The starting design is a 112-residue nanobody set against a largely helical stretch of a mammalian glutathione transferase. Its CDR2 runs alongside a strand near the target's C-terminus, while CDR1, CDR3 and part of the framework rest on the helices.

Target sequence: MCLSFRIDMYTEGIIDLYELFMCVLVTPDKKDTRMALIKDRRQNYYFPVFEKVLKSHGQDYLAGNKLSRADIHLVELLYCVEEVDASLLAAFPLLQALKTKISNLPNVKTFL

Starting nanobody: EVQLVESGGGLVQAGGSLRLSCVASGIIISHSPMAWYRQPPGNERDWVATIGRRLTADADSVKGRFTVSRDNAKNTLYLQMNSLEPEDTATYYCWDFYNDIWGQGTLVTVSS

Modelled complex:
Amino acid sequence: MCLSFRIDMYTEGIIDLYELFMCVLVTPDKKDTRMALIKDRRQNYYFPVFEKVLKSHGQDYLAGNKLSRADIHLVELLYCVEEVDASLLAAFPLLQALKTKISNLPNVKTFL
Amino acid sequence: EVQLVESGGGLVQAGGSLRLSCVASGIIISHSPMAWYRQPPGNERDWVATIGRRLTADADSVKGRFTVSRDNAKNTLYLQMNSLEPEDTATYYCWDFYNDIWGQGTLVTVSS
Repeated sequence: MCLSFRIDMYTEGIIDLYELFMCVLVTPDKKDTRMALIKDRRQNYYFPVFEKVLKSHGQDYLAGNKLSRADIHLVELLYCVEEVDASLLAAFPLLQALKTKISNLPNVKTFL
Repeated sequence: EVQLVESGGGLVQAGGSLRLSCVASGIIISHSPMAWYRQPPGNERDWVATIGRRLTADADSVKGRFTVSRDNAKNTLYLQMNSLEPEDTATYYCWDFYNDIWGQGTLVTVSS
């Protein structure tokens, strides 16, 4: 599986989750309904999959040792997740480490 | 209806600067990661920079020469391009990650 295809596949999974979390953030009056969707099996499958990818190759980034756009979008998602409910990341220490590493890169600037 | 309209492209000498704008309607740009991509002549569309709620990031290929920003009050995304090189010649597109919507593009030509 080529690098470009893997990056596209990761990005598609991130978009699916981002839609759920971002809807919670922008329309808080529907929070309970969206939290049920977030706890849906799709969200639970993607976080364990990304965690397993990082664990399996032991490198810093989703696609290996090189930063890609998928990592940036994943970290944006992880910030949204923390804003909604930080406990959702408790079982995923490699995702948390990725968020910290990406947030501290020289070509990445974080802000509130 | 969601629309993204890029502007600000043109012919510029190597070493020069240019600022691209992307005006959004039908969405609130602060609620979605927004990105700039570029398509060099005869090549695929490449990621340039992303601005989200919590971070900005730029691709290694632009190495901090480009700065993505947005003005939420004007619902406008910007790309400040400095130290332009002939290799930066491309059609530049803005992209709304959440809605998967592209603008029409604006052509940037960098002469040597």

Numbering is sequential along each chain, with no antibody scheme. The backbones of binder R54, T56 and D58 hydrogen-bond to those of target F111, K109 and N107, respectively. Binder Y37 and W47 cover target R69, and binder F97 and Y98 meet the helix carrying target Y18. All structures here are computer models, and every effect on binding is a prediction drawn from them, with nothing measured.

## Candidate 1

Binder T56->P and Y98->F come together. T56 pairs with the backbone of target K109 and touches F111, while Y98 lies against target Y18, E19 and M22. The modelled interaction gets much weaker, with no reliable placement of the nanobody. Proline has no amide hydrogen and may disrupt the strand pairing, although the lost tyrosine hydroxyl could also matter.

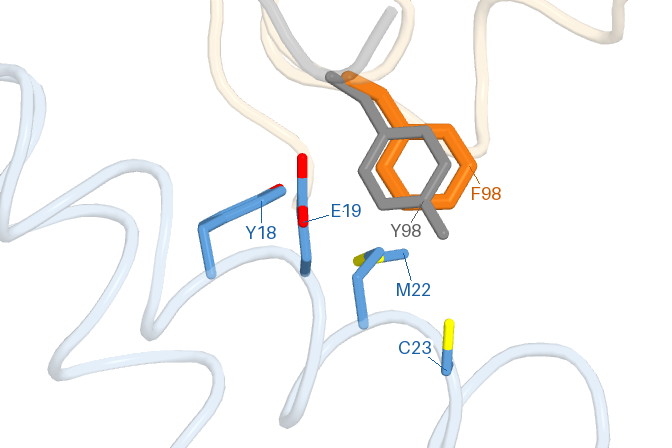
Y98->F laid onto the earlier pose near target Y18, E19 and M22, with the old side chain gray, the new one orange and target residues blue. Each close-up shows one of several predicted models, with close polar atoms joined by dashes; the text goes by what most predictions agree on, which may be fewer bonds.

## Candidate 2

The replacements are P33->A and L55->S. The proline touches target Y18, and the leucine sits among target V75, E76, V108 and T110. This pair greatly weakens the modelled interaction and leaves the docking uncertain. Serine is probably too small and polar for that mostly nonpolar site, and alanine may loosen CDR1.

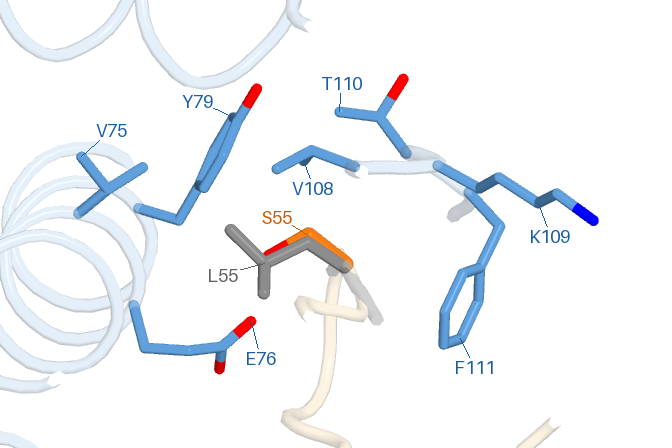
L55->S laid onto the earlier pose, among target V75, E76, V108 and T110.

## Candidate 3

R54->P alters a residue that touches target Y79 and L112, forms a salt bridge with E83, and hydrogen-bonds through its backbone to E76 and F111. The modelled interaction becomes far weaker, and no convincing complex emerges. Proline likely distorts the loop or interferes with those backbone bonds.

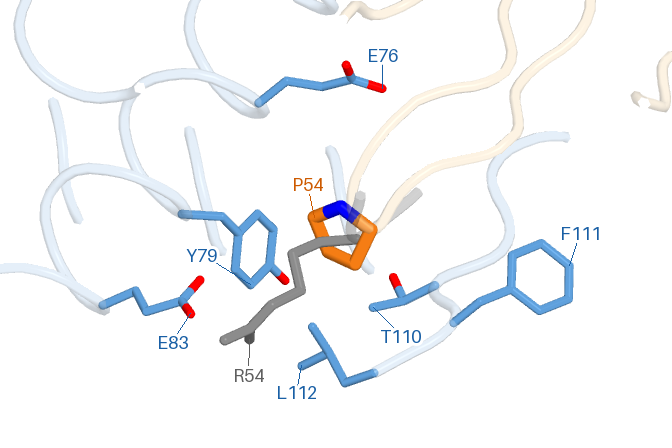
R54->P beside target E76, Y79, E83, F111 and L112.

## Candidate 4

T50->V changes a contact with target I72, and L55->Y enlarges the residue between target V75 and V108. The result is a much weaker modelled interaction, without a dependable pose. Valine is close to threonine in size, so crowding by tyrosine is the more natural suspect, though neither is tested alone.

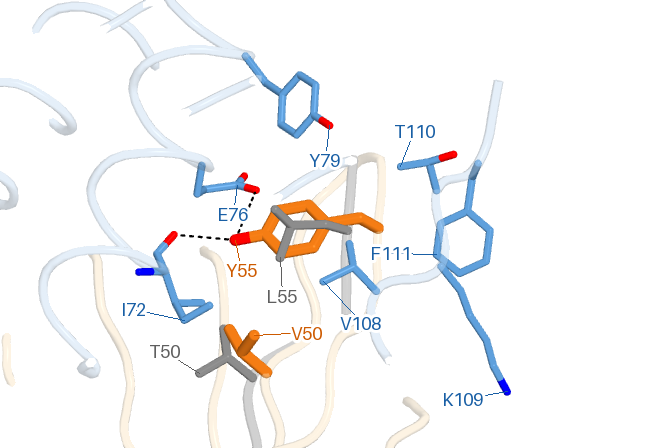
L55->Y and T50->V with target I72, E76, Y79 and V108.

## Candidate 5

H31->D and L55->E introduce acids, the first where histidine meets target V26 and the second where leucine lies between the target's helix and strand. The modelled interaction weakens sharply, and the nanobody's position is unresolved. Burying a carboxylate near target E76 is plausibly costly, but the aspartate's share is unknown.

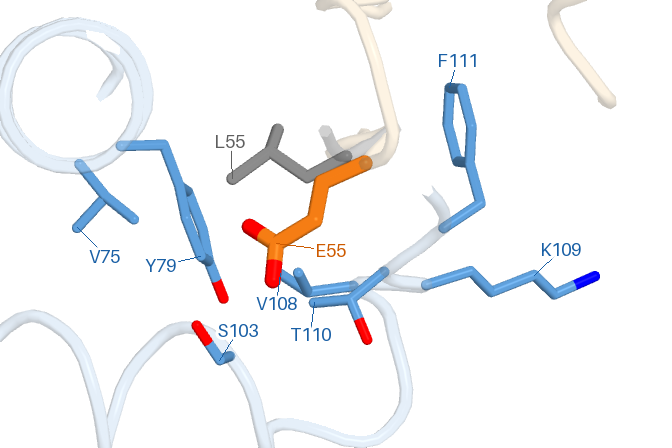
L55->E laid onto the earlier pose, near target V75, Y79, V108 and T110.

## Candidate 6

L55->G removes the side chain facing target V75, V108 and T110, and T56->S trims the one against target F111. Together they make the modelled interaction far weaker, with no trustworthy arrangement of the chains. Lost nonpolar contact and a floppier CDR2 could both contribute.

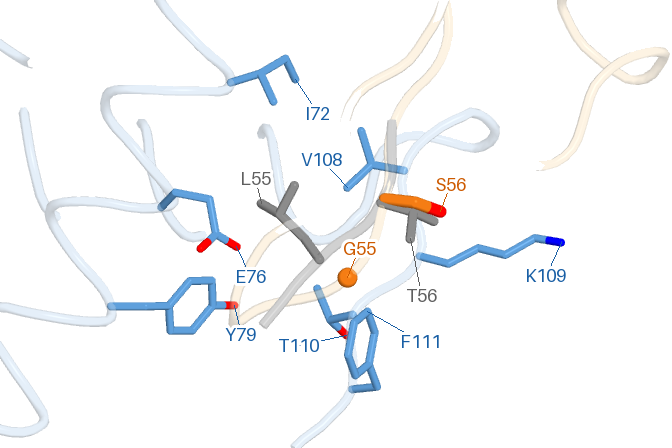
L55->G and T56->S laid onto the earlier pose, alongside target V108, K109, T110 and F111.

## Candidate 7

T50->F and T56->I put larger, nonpolar groups where threonines touch target I72 and F111, respectively. The modelled interaction gets stronger, and this candidate displaces the start as the running best. Binder F50 reaches target H73 and E76 as well as I72, while binder I56 retains the threonine's contacts. Binder L55 trades target V108 for Y79, binder A57 picks up target V108, and binder H31 leaves target V26. Isoleucine's liking for strand geometry may help, but neither replacement can be credited separately.

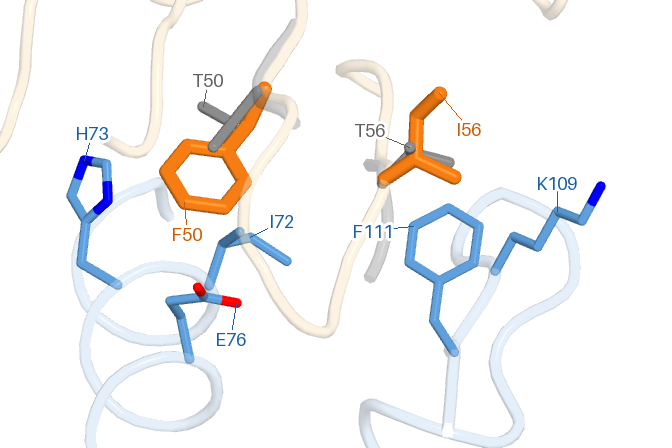
T56->I and T50->F with target I72, H73, E76, K109 and F111.

## Candidate 8

I56->T restores threonine beside target K109 and F111, and D58->Y changes a residue whose backbone bonds to target N107. The modelled interaction is weaker than for the running best. Both positions keep their contacts, and binder K63 now touches target N107, so the contacts do not explain the decline.

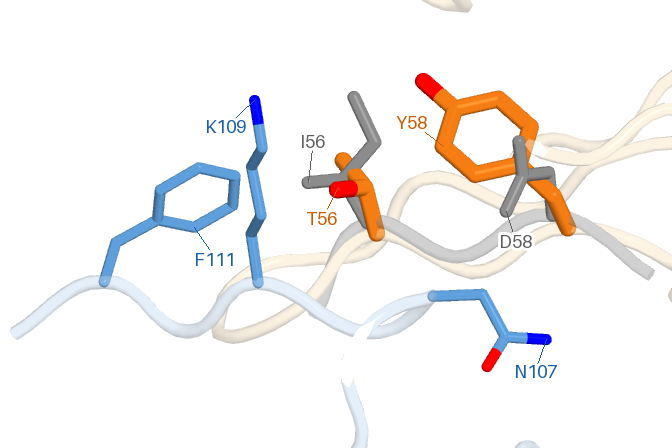
I56->T and D58->Y beside target N107, K109 and F111.

## Candidate 9

R54->I replaces the arginine that rests on target Y79 and L112 and pairs with E83. This strengthens the modelled interaction and is carried forward. The salt bridge disappears, but isoleucine keeps the backbone bonds, still meets target Y79 and L112, and now also presses against E76. A compact hydrophobic group apparently serves better here than a flexible charged one.

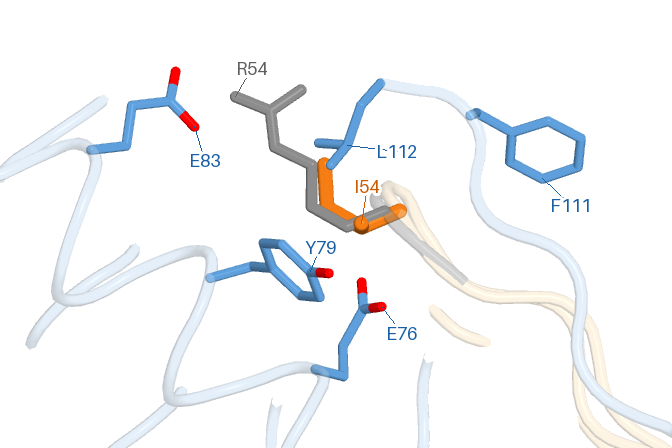
R54->I among target E76, Y79, E83, F111 and L112.

## Candidate 10

G52->Y adds a ring where glycine only grazes target E76 and F111, and F97->M removes one from target I15, Y18 and H73. A much weaker modelled interaction follows, with no settled pose. There may be no room for tyrosine at the base of CDR2, though methionine could share the blame.

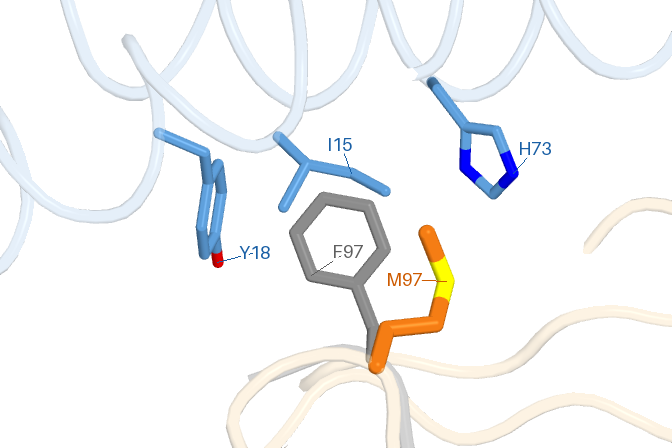
F97->M laid onto the earlier pose, near target I15, Y18 and H73.

## Candidate 11

L55->R is paired with I56->F. The leucine contacts target V75, E76, Y79 and T110, and the isoleucine contacts target K109 and F111. The modelled interaction gets far weaker, and the complex cannot be placed reliably. Arginine probably brings too much length and charge into the leucine's site, while the phenylalanine's effect remains unclear.

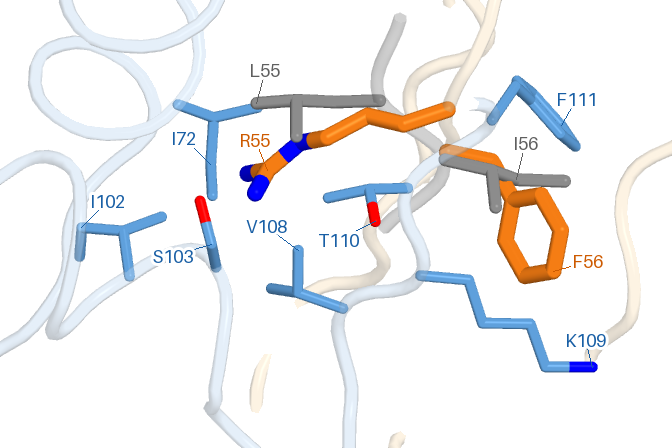
L55->R and I56->F laid onto the earlier pose, near target I72, V108, K109, T110 and F111.

## Candidate 12

P33->F enlarges the residue against target Y18, and I54->V shortens the one against target E76, Y79 and L112. Here the modelled interaction weakens greatly. Binder F33 meets target E76 instead of Y18, and valine keeps its backbone bonds but loses the packing against target E76. Binder L55 and I56 also slip from their packing against target Y79 and K109, suggesting a less snug CDR2.

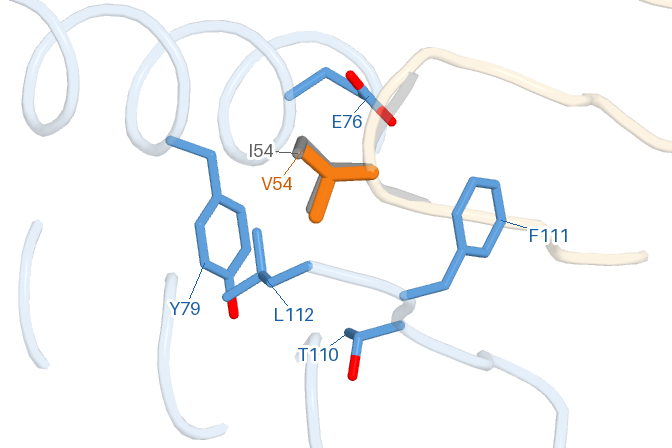
I54->V beside target E76, Y79, F111 and L112.

## Candidate 13

A35->N changes a residue with no consistent target contact, and F97->D puts an acid where the ring meets target I15, Y18 and H73. The modelled interaction comes out stronger, so both join the running best. Each new residue hydrogen-bonds to target H73, and the aspartate still touches target I15. Polar partners for the histidine may outweigh the packing lost at target Y18, between binder I56 and target K109, and between binder W95 and target I15.

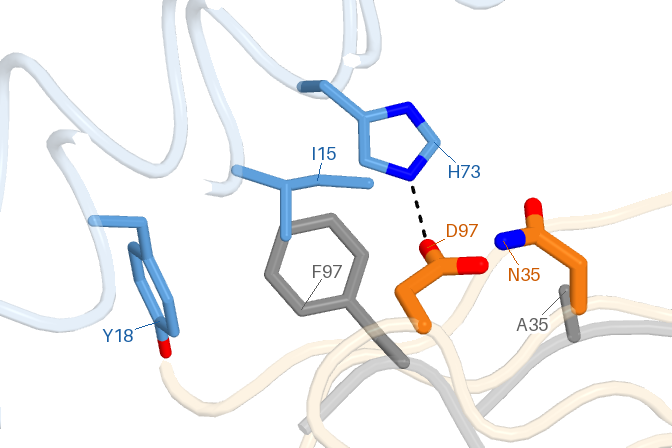
F97->D and A35->N with target I15, Y18 and H73.

## Candidate 14

D97->F replaces the aspartate bonded to target H73, and Y98->F removes the hydroxyl from the ring against target E19. They weaken the modelled interaction. Binder F97 spreads over target I14, I15, Y18 and H73, and binder F98 adds target Y18. The broader contact apparently fails to make up for the missing polar groups.

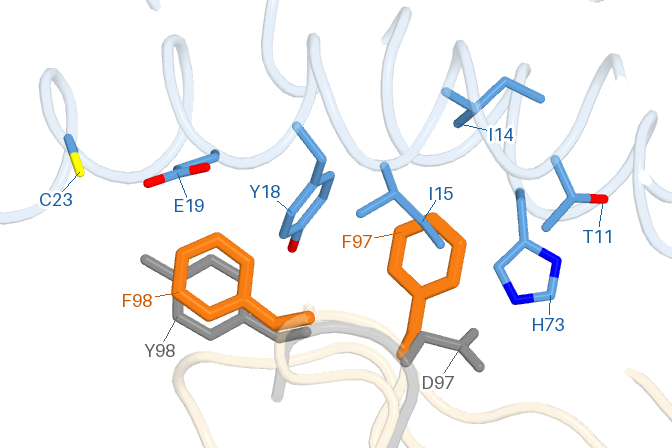
D97->F and Y98->F near target I14, I15, Y18, E19 and H73.

## Candidate 15

R53->L changes a residue with a salt bridge to target E83 and a backbone bond to E76, while A57->D changes one lying on target I72. The modelled interaction is much weaker, and no credible pose remains. Losing the ion pair and pushing a charge against a nonpolar side chain are both plausible causes.

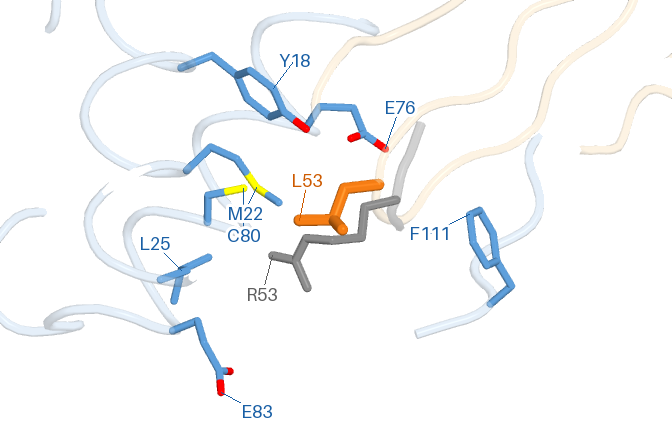
R53->L with target M22, L25, E76, C80 and E83.

## Candidate 16

H31->L replaces a histidine whose backbone, in the running best, hydrogen-bonds to target Y18. The modelled interaction is essentially unchanged, and histidine stays. Leucine only brushes target Y18 and M22, which suggests a peripheral position.

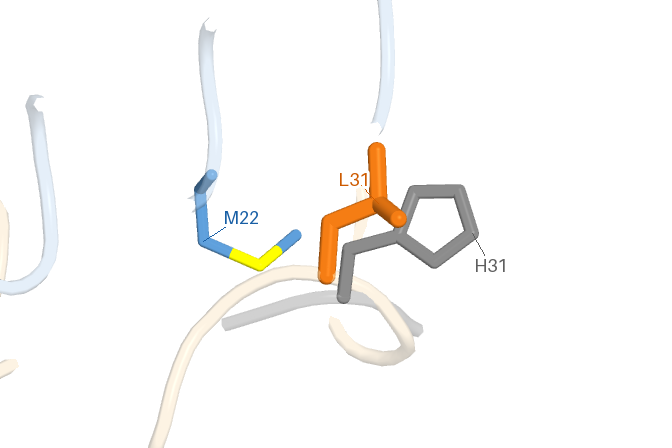
H31->L near target M22.

## Candidate 17

I54->R and D97->F restore two starting residues, where isoleucine meets target E76 and Y79 and aspartate meets target I15 and H73. The modelled interaction gets weaker. Arginine regains the salt bridge to target E83, and phenylalanine covers target T11, I14, I15, Y18 and H73. However, the aspartate's hydrogen bond is gone, and binder W47 leaves target I72. The kind of contact seems to matter more than its extent.

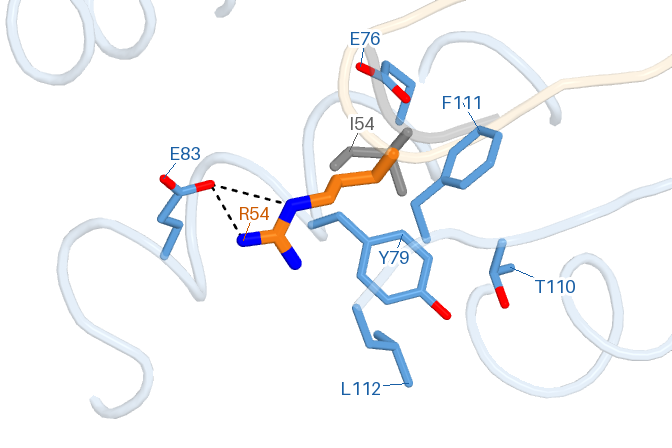
I54->R beside target E76, Y79, E83 and F111.

## Candidate 18

S32->R changes a residue with no lasting target contact, and F50->T removes the ring spanning target I72, H73 and E76. The modelled interaction grows stronger, making this the running best. Arginine finds no steady partner, and threonine touches only target I72. Binder W47 gains target L67 and S68, and binder P33 gains target H73. Meanwhile binder N35 loses its hydrogen bond, and binder L55 its packing against target E76 and Y79. The nanobody may settle differently, but the contacts offer no clear explanation.

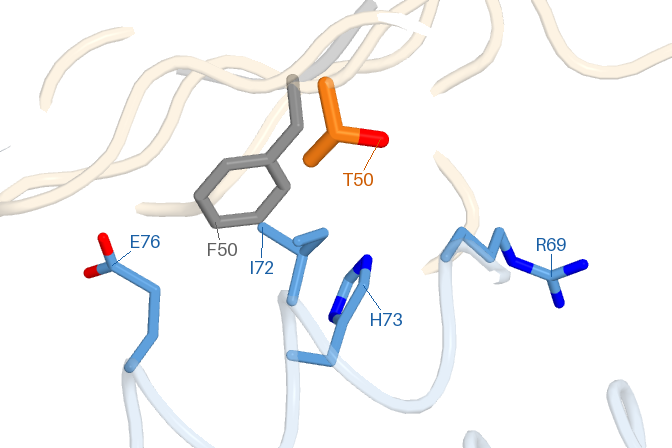
F50->T with target R69, I72, H73 and E76.

## Candidate 19

T50->W enlarges the residue on target I72, and G52->N adds a side chain where glycine skims target E76. The modelled interaction turns far weaker, with no well-defined docking. Tryptophan may exceed the space that accommodated phenylalanine, or the loop may need glycine's small size and flexibility.

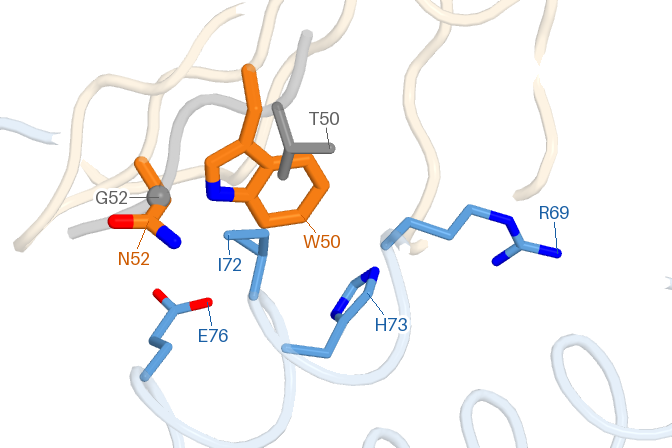
T50->W and G52->N near target R69, I72, H73 and E76.

## What this target wants

The best design overall is candidate 18, whose modelled interaction is much stronger than the start's. It carries S32->R, A35->N, R54->I, T56->I and F97->D, with position 50 back at threonine.

Final nanobody: EVQLVESGGGLVQAGGSLRLSCVASGIIISHRPMNWYRQPPGNERDWVATIGRILIADADSVKGRFTVSRDNAKNTLYLQMNSLEPEDTATYYCWDDYNDIWGQGTLVTVSS

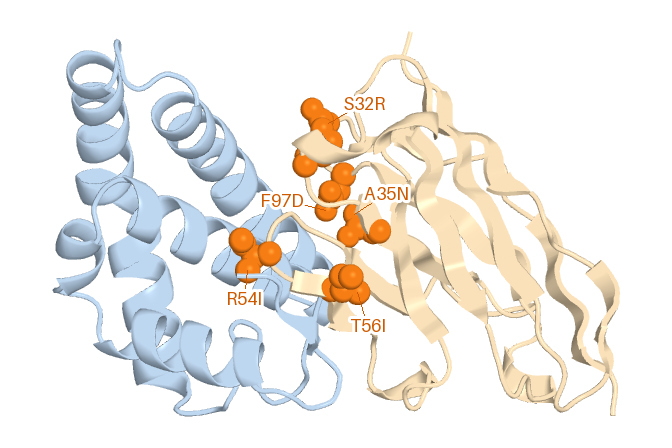
The whole final complex, with the target pale blue, the binder pale orange and side chains that differ from the start as orange spheres.

The predictions favor a CDR2 whose backbone pairs with target N107, K109 and F111 and hydrogen-bonds to target E76. Along it, they favor medium-sized hydrophobic side chains: binder I54 against target Y79 and L112, binder L55 among target I72, V75, V108 and T110, and binder I56 against target F111. Only the isoleucine at 54 is shown to help on its own. Binder R53 supplies the salt bridge to target E83, and small residues at binder 50 and 57 sit on target I72.

Around target R69 and H73, the predictions lean toward polar partners. Binder D97 ends up forming a salt bridge with the former and a hydrogen bond with the latter. Aromatic residues flank it, with binder Y37, W47 and W95 around target R69, and binder Y98 on target I15, Y18 and E19.

The predictions argue against proline at binder 54 or 56, replacing binder L55 or G52, a bulky ring at binder 33 and an acid at binder 57. Except for proline at 54, these warnings rest on paired replacements, so they are less certain for any single position.